Notebook: a nanobody against a RelE/ParE family toxin

Target, a bacterial type II toxin-antitoxin system toxin of the RelE/ParE family: MSFRLEIRDRASDEFIESYLWYEQQRNGLGEEFHDEVEEHFAFLRERPEGFAKWRGPYKKINLKRFPYIIVFRVVKDAVVVFSVFHTRRDPKRWGRRR
Starting nanobody, the first parent: DVQLVESGGGSVQAGGSLRLSCAASGKTDHLINMGWFRQAPGKEREGVAAGSRFSSRTYYADSVKGRFTVSLDNAENTVYLQMNSLKPEDTALYYCAAENVPRRPNTDPSEYDYWGQGTQVTVSS

This is the structural model for those sequences.
């Protein structure tokens, strides 16, 4: 049984910004980033329970090729994705809200 | 909130063509994939075609490959379905749908969060 996947607006915005940035660096690199994010979302839908808490109620999964984490929670039958966050930026900046 | 409004439906003879449009409004900046679904009377809703707002990724149901083309115009927040070589079995209510999940476009209706009201396409023999 797979979980439902919910993506918060912030996570979608962060994905879009990162995709476009990678495409500017090299044609097709954004597609590679997209593929890896998709693979990790698919994995989380199948097996979201095996992750330790990272900050407060939030869990994370690291991408393999890209310096990003996916920040999520499991809520009932859903994986709720809050952020697709670049780890080479200051990680302490995650969670700051405007 | 996202609102989707379809247009372009109508009646056409077999072999003819139609172009459907779906205008998105509201919080559209987050949308990643948009697609087309259809439902004939007494049948389950089925996926037809889907595309990405940010890449050349597309998906087509086998029954429409080579005949239908999905395209997106981000400046107009609009997705199109060009339907060529129409057959009577293409008769259905066509729905536009959208999602904000970063994945390949797909035609699984359970994966889409936003839906239009539908536009009727009727193909006569």
């Amino acid at each position: 049984m797979s979980f439902r996947l919910e993506i918060r607006d912030r996570a979608s915005d962060e994905f879009i910004e990162s995709y476009l940035w990678y495409e500017q660096q090299r044609n097709g690199l954004g597609e590679e980033f997209h593929d890896e994010v998709e693979e990790h979302f698919a994995f989380l839908r199948e097996r979201p329970e095996g992750f330790a808490k990272w900050r407060g109620p939030y869990k994370k999964i690291n991408l393999k090729r890209f310096p990003y984490i996916i920040v999520f929670r499991v809520v009932k039958d859903a994986v709720v994705v809050f952020s697709v966050f670049h780890t080479r930026r200051d990680p302490k900046r995650w969670g700051r809200r405007r | 909130d996202v609102q989707l409004v379809e247009s372009g439906g109508g009646s056409v003879q077999a072999g003819g063509s139609l172009r459907l449009s779906c205008a998105a409004s509201g919080k559209t900046d987050h949308l990643i994939n948009m697609g087309w679904f259809r439902q004939a009377p007494g049948k389950e809703r089925e996926g037809v075609a889907a595309g990405s707002r940010f890449s050349s990724r597309t998906y087509y149901a086998d029954s429409v490959k080579g005949r239908f083309t999905v395209s997106l115009d981000n400046a107009e927040n609009t997705v199109y379905l060009q339907m060529n070589s129409l057959k009577p079995e293409d008769t259905a209510l066509y729905y536009c749908a959208a999602e904000n999940v970063p994945r390949r476009p797909n035609t699984d209706p359970s994966e889409y969060d936003y839906w239009g009201q539908g536009t009727q396409v009727t193909v006569s023999s």

Residues are numbered sequentially along each chain. The structures here, and the verdicts on binding, are computed predictions with no laboratory measurement behind them. Each variant is compared with the parent, the best design so far.

The site on the toxin combines a greasy patch (I7 on a strand, F15, I16, Y19 and F41 on helices) with an acidic stretch of helix (E31, D35, E38). D9 and D13 add negative charge at one edge, and R45 is a positive spot at another. In the starting model, the nanobody's CDR1 places H30 by D9 and D13 and I32 on F15 and I16. CDR2 sets F54 on I16 and Y19, and R57 against the acidic helix. CDR3 lays V101 and P102 on the greasy patch, R104 against D35 and E38, and E111 against R45.

The first variant is F54M/R104K, one edit in CDR2 and one in CDR3. The effect of F54M/R104K on binding is predicted to be negative, and the parent stays. In the parent, F54 packs on target I16 and Y19, while R104 forms salt bridges with D35 and E38. The variant's model is too uncertain to read new contacts from. Methionine gives up the aromatic ring that sits beside Y19, which may contribute, but the two edits are not separated.

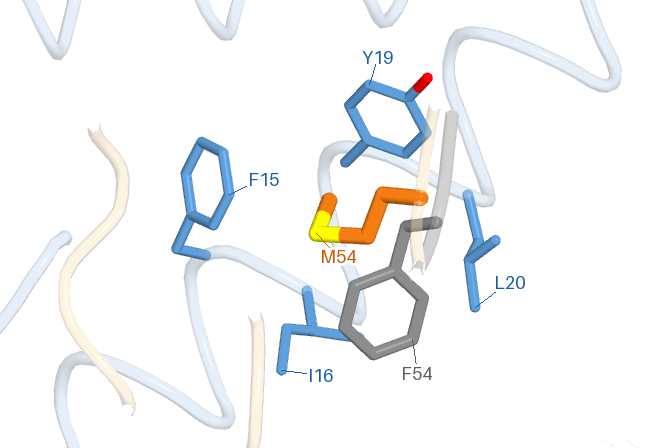
Close-up of F54M, with the old side chain in gray, the new one in orange and target residues F15, I16, Y19 and L20 in blue. Here and below, any dashes link polar atoms that lie close in one sampled model; the description keeps to bonds found in a majority of the models.

Next is R104K/E111D, both in CDR3. As long as R104K/E111D is included, the binder is expected to track the parent closely, so the parent stays. K104 keeps its backbone hydrogen bond to target E38 and its packing there, but loses the salt bridges with D35 and E38. D111, one carbon shorter than glutamate, only grazes R45, where E111 had a salt bridge. The contacts alone do not explain why these losses cost so little.

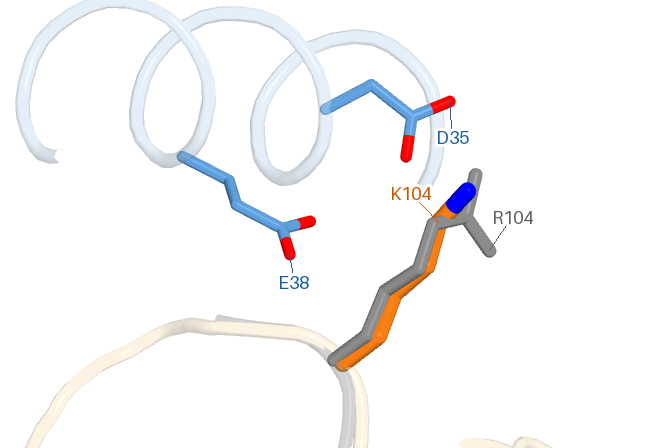
Close-up of R104K with target residues D35 and E38.

K27L/R103D edits CDR1 and CDR3. So here's the deal with the K27L/R103D variant: it is predicted to bind the target worse, and the parent stays. K27 sits loosely near target D9. R103 packs on E38 and makes a backbone hydrogen bond to H34, despite having the like-charged R45 close by. No reliable pose emerges for the variant. An aspartate at 103 would probably be repelled by E38, though K27L may share the blame.

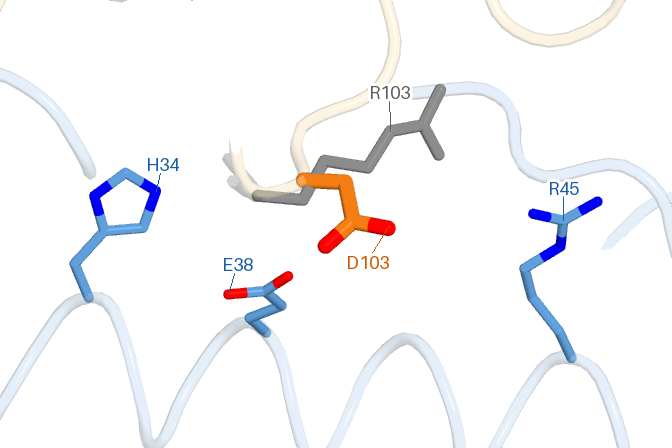
Close-up of R103D, laid onto the earlier design's pose, with target residues H34, E38 and R45.

D29W/R57H edits CDR1 and CDR2. The D29W/R57H variant is likely to bind the target less avidly than the parent, which stays. D29 lies at the fringe, near target D13 and I16. R57 is far busier, with salt bridges to E31, D35 and E38 and a hydrogen bond to H34. The variant's placement is unclear, so its contacts can't be compared. Histidine carries less positive charge than arginine, a plausible handicap against three acids.

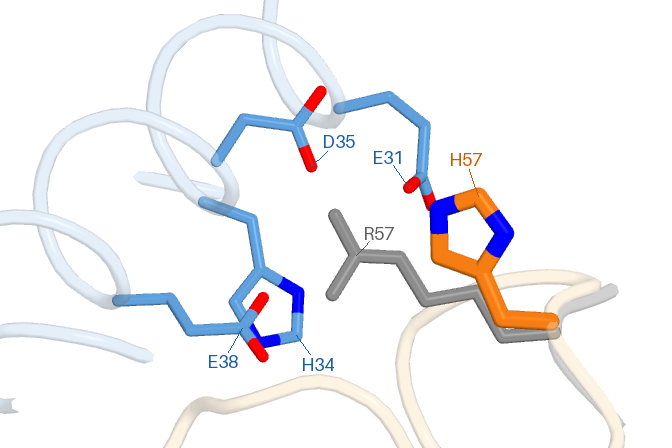
Close-up of R57H, laid onto the earlier design's pose, with target residues E31, H34, D35 and E38.

I32W/S110E edits CDR1 and CDR3. The I32W/S110E variant — keeper; it is predicted to bind the target far better, and it becomes the new parent. I32 covers target F15 and I16; W32 covers those and reaches Y19 and H34. E110 makes no steady contact, as S110 made none. Elsewhere, P102 gains a backbone hydrogen bond to H34, while R57 lets go of H34 and E38. The larger aromatic surface of tryptophan is the likeliest reason, though S110E was never tested apart from it.

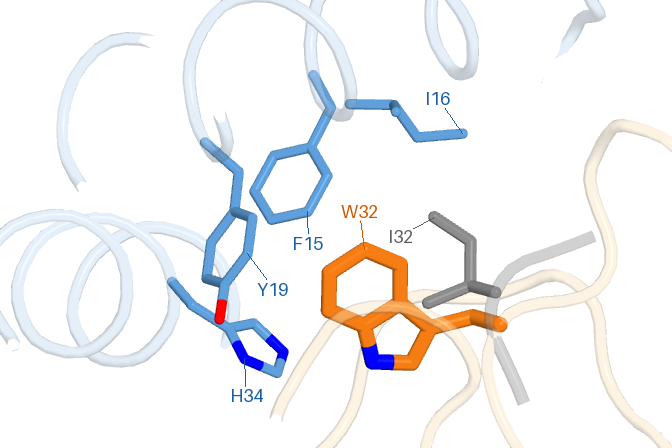
Close-up of I32W with target residues F15, I16, Y19 and H34.

R57K/R104K edits CDR2 and CDR3 of the new parent. The effect of R57K/R104K on binding is predicted to be negative, and the parent stays. R57 has salt bridges with target E31 and D35; K57 only packs on E31. K104 again keeps its backbone hydrogen bond and packing at E38 but drops the salt bridges with D35 and E38. Weaker charge pairing along the acidic helix probably hurts, with the share of each edit unknown.

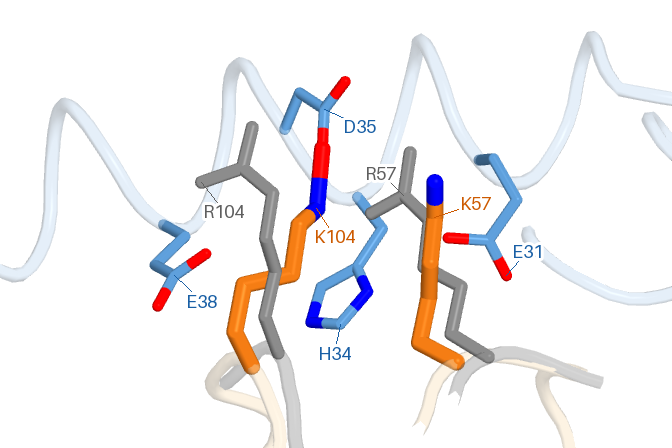
Close-up of R57K and R104K with target residues E31, H34, D35 and E38.

H30R/P102D edits CDR1 and CDR3. As long as H30R/P102D is included, the binder is expected to underperform the parent by a wide margin, so the parent stays. H30 hydrogen-bonds to target D9 and D13, and P102 packs on I7, F15 and F41. The variant has no dependable pose. A charged aspartate is a poor match for that greasy patch, which may matter more than an arginine placed near two acids, but the pair can't be split.

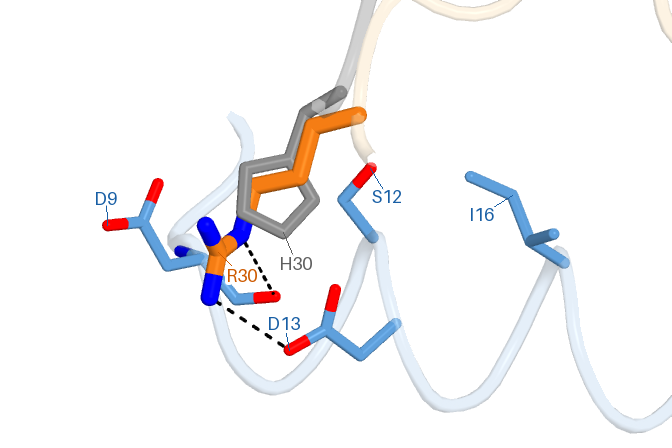
Close-up of H30R with target residues D9, S12, D13 and I16.

F54V/R57Y makes both edits in CDR2. So here's the deal with the F54V/R57Y variant: it is predicted to bind the target far worse, and the parent stays. V54 still packs on target Y19 but no longer on I16. Y57 packs on E31 and H34 and hydrogen-bonds to D35, yet the salt bridges of R57 with E31 and D35 are gone. The smaller side chain at 54 and the lost positive charge at 57 are both likely contributors.

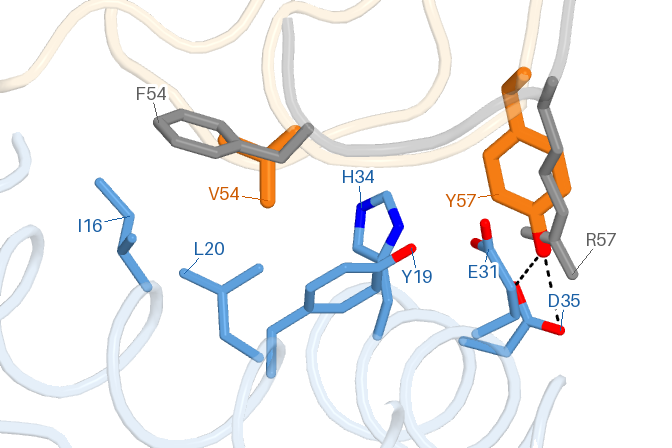
Close-up of F54V and R57Y with target residues I16, Y19, L20, E31, H34 and D35.

S55T/P102T edits CDR2 and CDR3. The S55T/P102T variant is likely to bind the target far less avidly than the parent, which stays. T55 packs on target Y19 and E31 but loses the hydrogen bond S55 made to E31. T102 keeps only F15 of the I7, F15 and F41 patch and loses the backbone hydrogen bond to H34. Neighboring V101 also slips off L5 and F41. Threonine is more polar than proline, which may loosen this greasy contact.

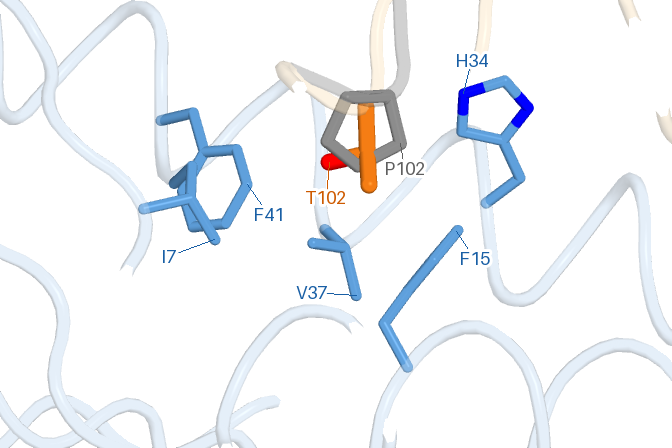
Close-up of P102T with target residues I7, F15, H34, V37 and F41.

R57K/R103T edits CDR2 and CDR3. The R57K/R103T variant — drop; it is predicted to bind the target worse, and the parent stays. K57 holds a salt bridge with target D35 but loses the one with E31. T103 removes the like charge near R45, yet only brushes H34, E38 and R45. Any relief at R45 evidently doesn't make up for what is lost, perhaps chiefly the pairing with E31.

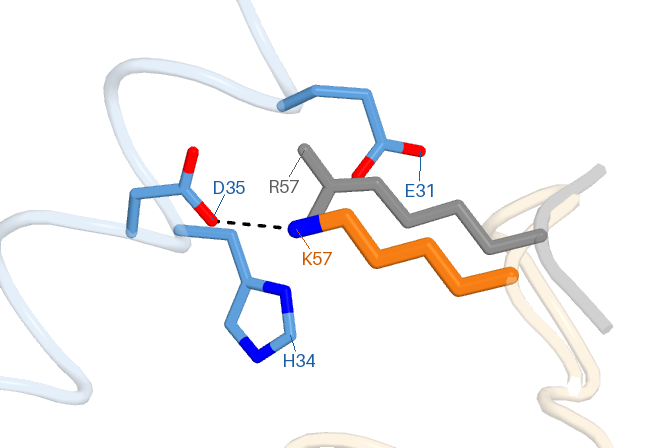
Close-up of R57K with target residues E31, H34 and D35.

V101A/R104G makes both edits in CDR3. The effect of V101A/R104G on binding is predicted to be strongly negative, and the parent stays. V101 packs on target L5, I7 and F41, whereas A101 merely grazes L5 and I7. G104 keeps the backbone hydrogen bond to E38 but has no side chain to pair with D35 or E38. Both edits strip away side-chain contact, the probable cause.

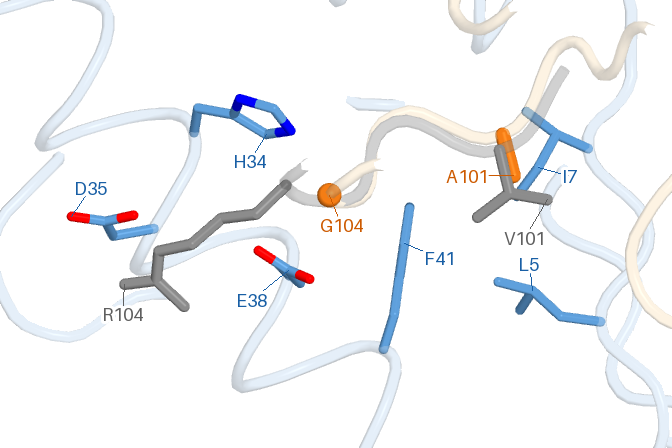
Close-up of V101A and R104G with target residues L5, I7, H34, D35, E38 and F41.

D29E/L31I makes both edits in CDR1. As long as D29E/L31I is included, the binder is expected to outbind the parent, and it becomes the new parent. E29 stays at the fringe near target I16, just as D29 did, and neither L31 nor I31 has a steady contact with the target. The contacts do not explain the gain, and neither edit can be credited alone.

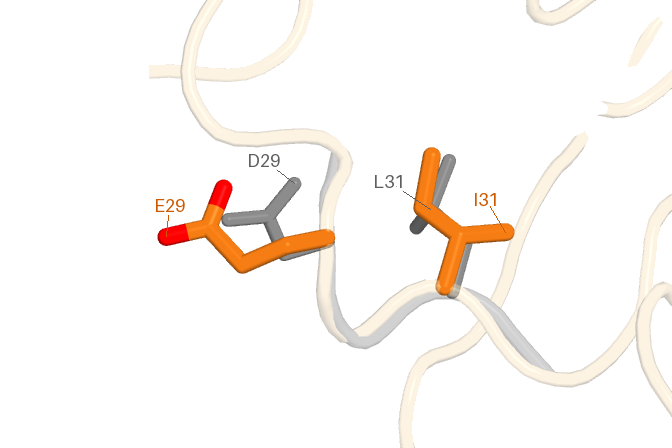
Close-up of D29E and L31I, with no target residue close enough to be drawn.

E99G/R104Y makes both edits in CDR3. So here's the deal with the E99G/R104Y variant: it is predicted to bind the target better, and it becomes the new parent. Y104 gives up the salt bridges of R104, but packs on target H34, D35 and E38, hydrogen-bonds to D35 and keeps the backbone hydrogen bond to E38. Position 99 has no steady contact before or after. Tyrosine's mix of aromatic surface and polar hydroxyl may suit this spot, though E99G could also contribute.

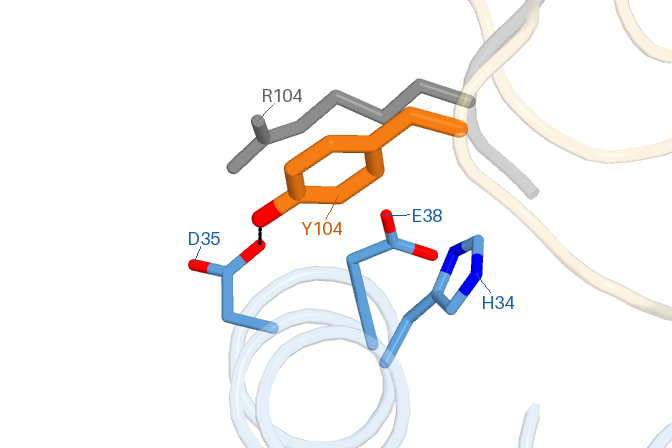
Close-up of R104Y with target residues H34, D35 and E38.

F54Y/R57A makes both edits in CDR2. The F54Y/R57A variant is likely to bind the target far less avidly than the parent, which stays. Y54 still packs on target I16 and Y19 but loses L20. A57 touches nothing steadily, so the salt bridges with E31 and D35 vanish. In CDR1, K27 and H30 also lose their polar contacts with D9. Removing the charge at 57 is a likely cause, with F54Y possibly adding to it.

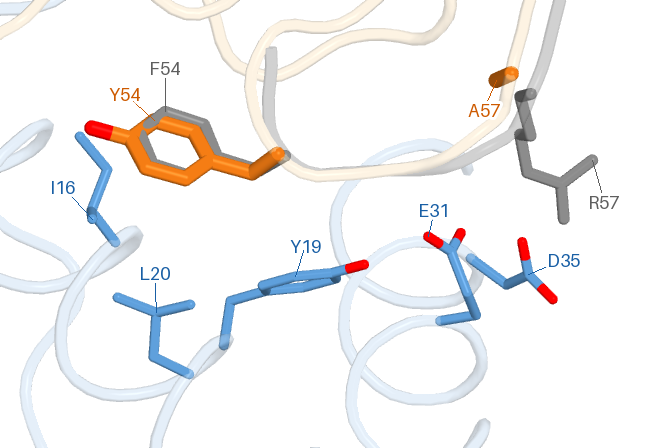
Close-up of F54Y and R57A with target residues I16, Y19, L20, E31 and D35.

R103K/Y104G makes both edits in CDR3. The R103K/Y104G variant — drop; it is predicted to bind the target far worse, and the parent stays. R103 packs on target L5, E38 and F41 and has a salt bridge with E38; K103 only packs on E38. G104 retains the backbone hydrogen bond to E38 but loses the ring's contacts with H34 and D35. V101 comes away from L5, E6 and F41 too. The missing tyrosine side chain probably accounts for part of this.

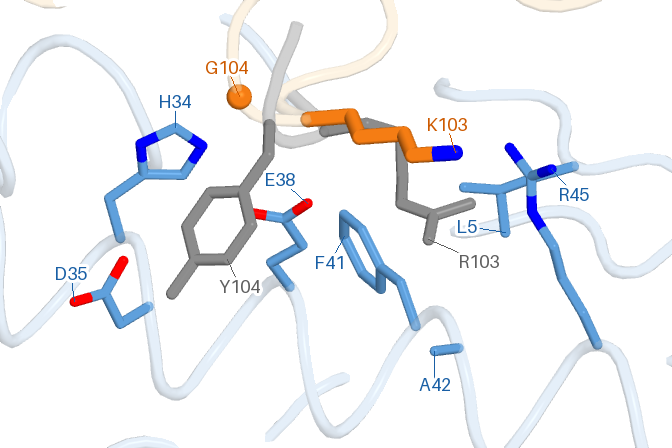
Close-up of R103K and Y104G with target residues L5, H34, D35, E38, F41, A42 and R45.

P102L/E111D makes both edits in CDR3. The effect of P102L/E111D on binding is predicted to be negative, and the parent stays. L102 keeps the packing on target I7, F15 and F41 and the backbone hydrogen bond to H34, and D111 keeps the salt bridge with R45. The changes lie elsewhere: K27 loses its salt bridge with D9, and V101 loses E6 and F41. The contacts at the edited positions do not explain the decline.

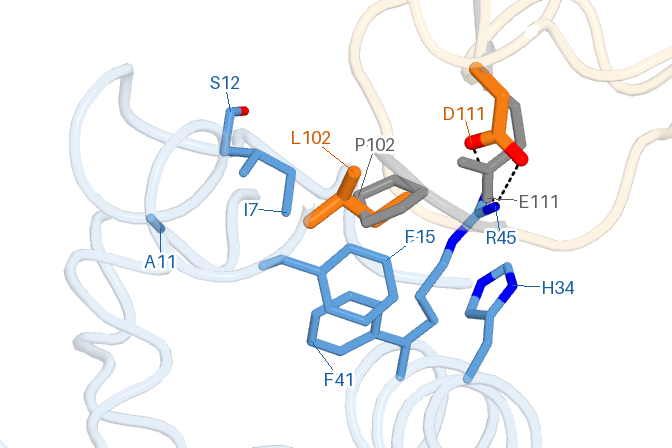
Close-up of P102L and E111D with target residues I7, A11, S12, F15, H34, F41 and R45.

R57P/R103S edits CDR2 and CDR3. As long as R57P/R103S is included, the binder is expected to underperform the parent by a wide margin, so the parent stays. P57 only skims target E31, and S103 only skims H34, E38 and R45, so the salt bridges of both arginines disappear. The whole pose shifts, and V101 loses E6 and I7. Losing two positive charges beside an acidic helix is a reasonable explanation.

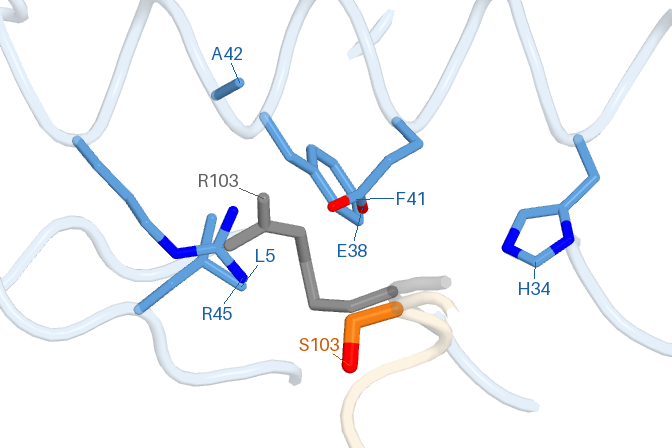
Close-up of R103S with target residues L5, H34, E38, F41, A42 and R45.

S55R/V101R edits CDR2 and CDR3. So here's the deal with the S55R/V101R variant: it is predicted to bind the target far worse, and the parent stays. R55 packs on target Y19 and E31 and gains a salt bridge with E31. R101, however, has no steady contact, where V101 packed on L5, E6, I7 and F41. A bulky charged side chain seems ill suited to that greasy surface, and the new salt bridge does not compensate.

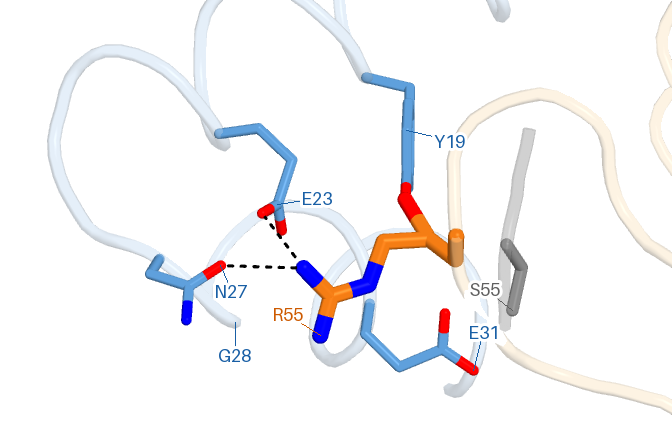
Close-up of S55R with target residues Y19, E23, N27, G28 and E31.

N100M/E110Q makes both edits in CDR3. The N100M/E110Q variant is likely to bind the target about as well as the parent, which stays. M100 makes only marginal contact with target I7 and S12, much as N100 did with I7. Q110 swaps the salt bridge of E110 with R45 for a hydrogen bond. Nearby D108 and E111 also pair with R45 in the parent, which may be why losing one charge matters little.

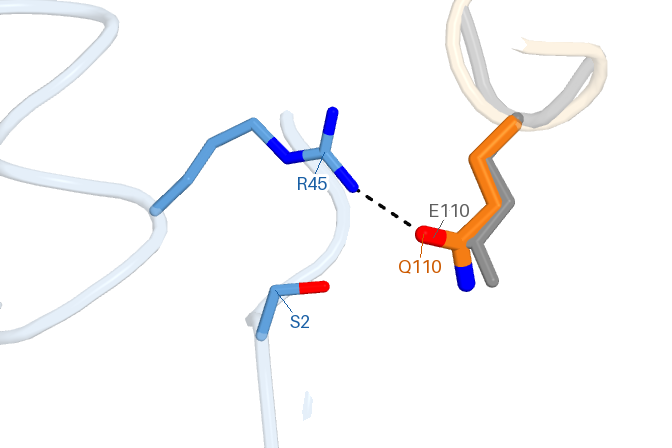
Close-up of E110Q with target residues S2 and R45.

The best design overall is the parent that carries I32W/S110E, D29E/L31I and E99G/R104Y, predicted to bind far better than the starting nanobody: DVQLVESGGGSVQAGGSLRLSCAASGKTEHIWNMGWFRQAPGKEREGVAAGSRFSSRTYYADSVKGRFTVSLDNAENTVYLQMNSLKPEDTALYYCAAGNVPRYPNTDPEEYDYWGQGTQVTVSS

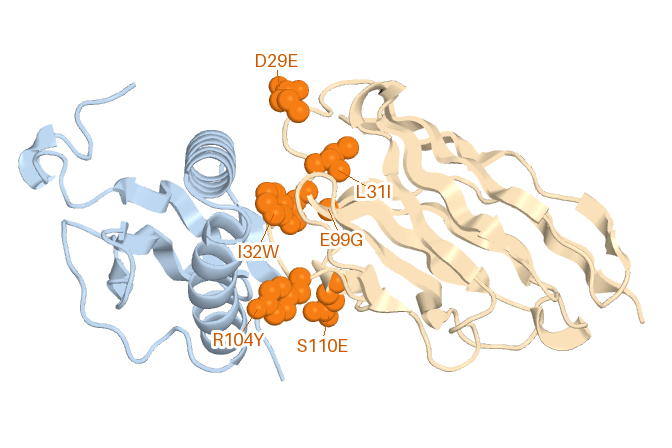
The whole final complex, with the target in pale blue, the binder in pale orange and the side chains that differ from the start as orange spheres.

What does this target want from a binder? The predictions favor broad aromatic cover over F15, I16, Y19 and H34, supplied by W32, with F54 beside it on I16, Y19 and L20. Every replacement tried at 54 (methionine, valine, tyrosine) came out worse, though always alongside a second edit. V101 and P102 should stay compact and greasy against I7 and F41: alanine or arginine at 101, and aspartate, threonine or leucine at 102, all appeared in losing pairs.

Against the acidic helix, the predictions favor arginine at 57, where lysine, histidine, tyrosine, alanine and proline all sat in weaker variants. Arginine at 103 also looks worth keeping despite its closeness to R45. Position 104 is more forgiving: tyrosine came with a gain and lysine was once tolerated, but glycine went with large losses. Serine at 55, bonded to E31, is best left alone, and H30 and K27 suit the acids at D9 and D13. Near R45, acidic side chains fit, and they seem partly interchangeable.

What to avoid is charge or added polarity on the greasy patch, negative charge facing E38, and trimming the side chains that fill the contact. Because the edits were made in pairs, these remain leanings about each position, not isolated effects.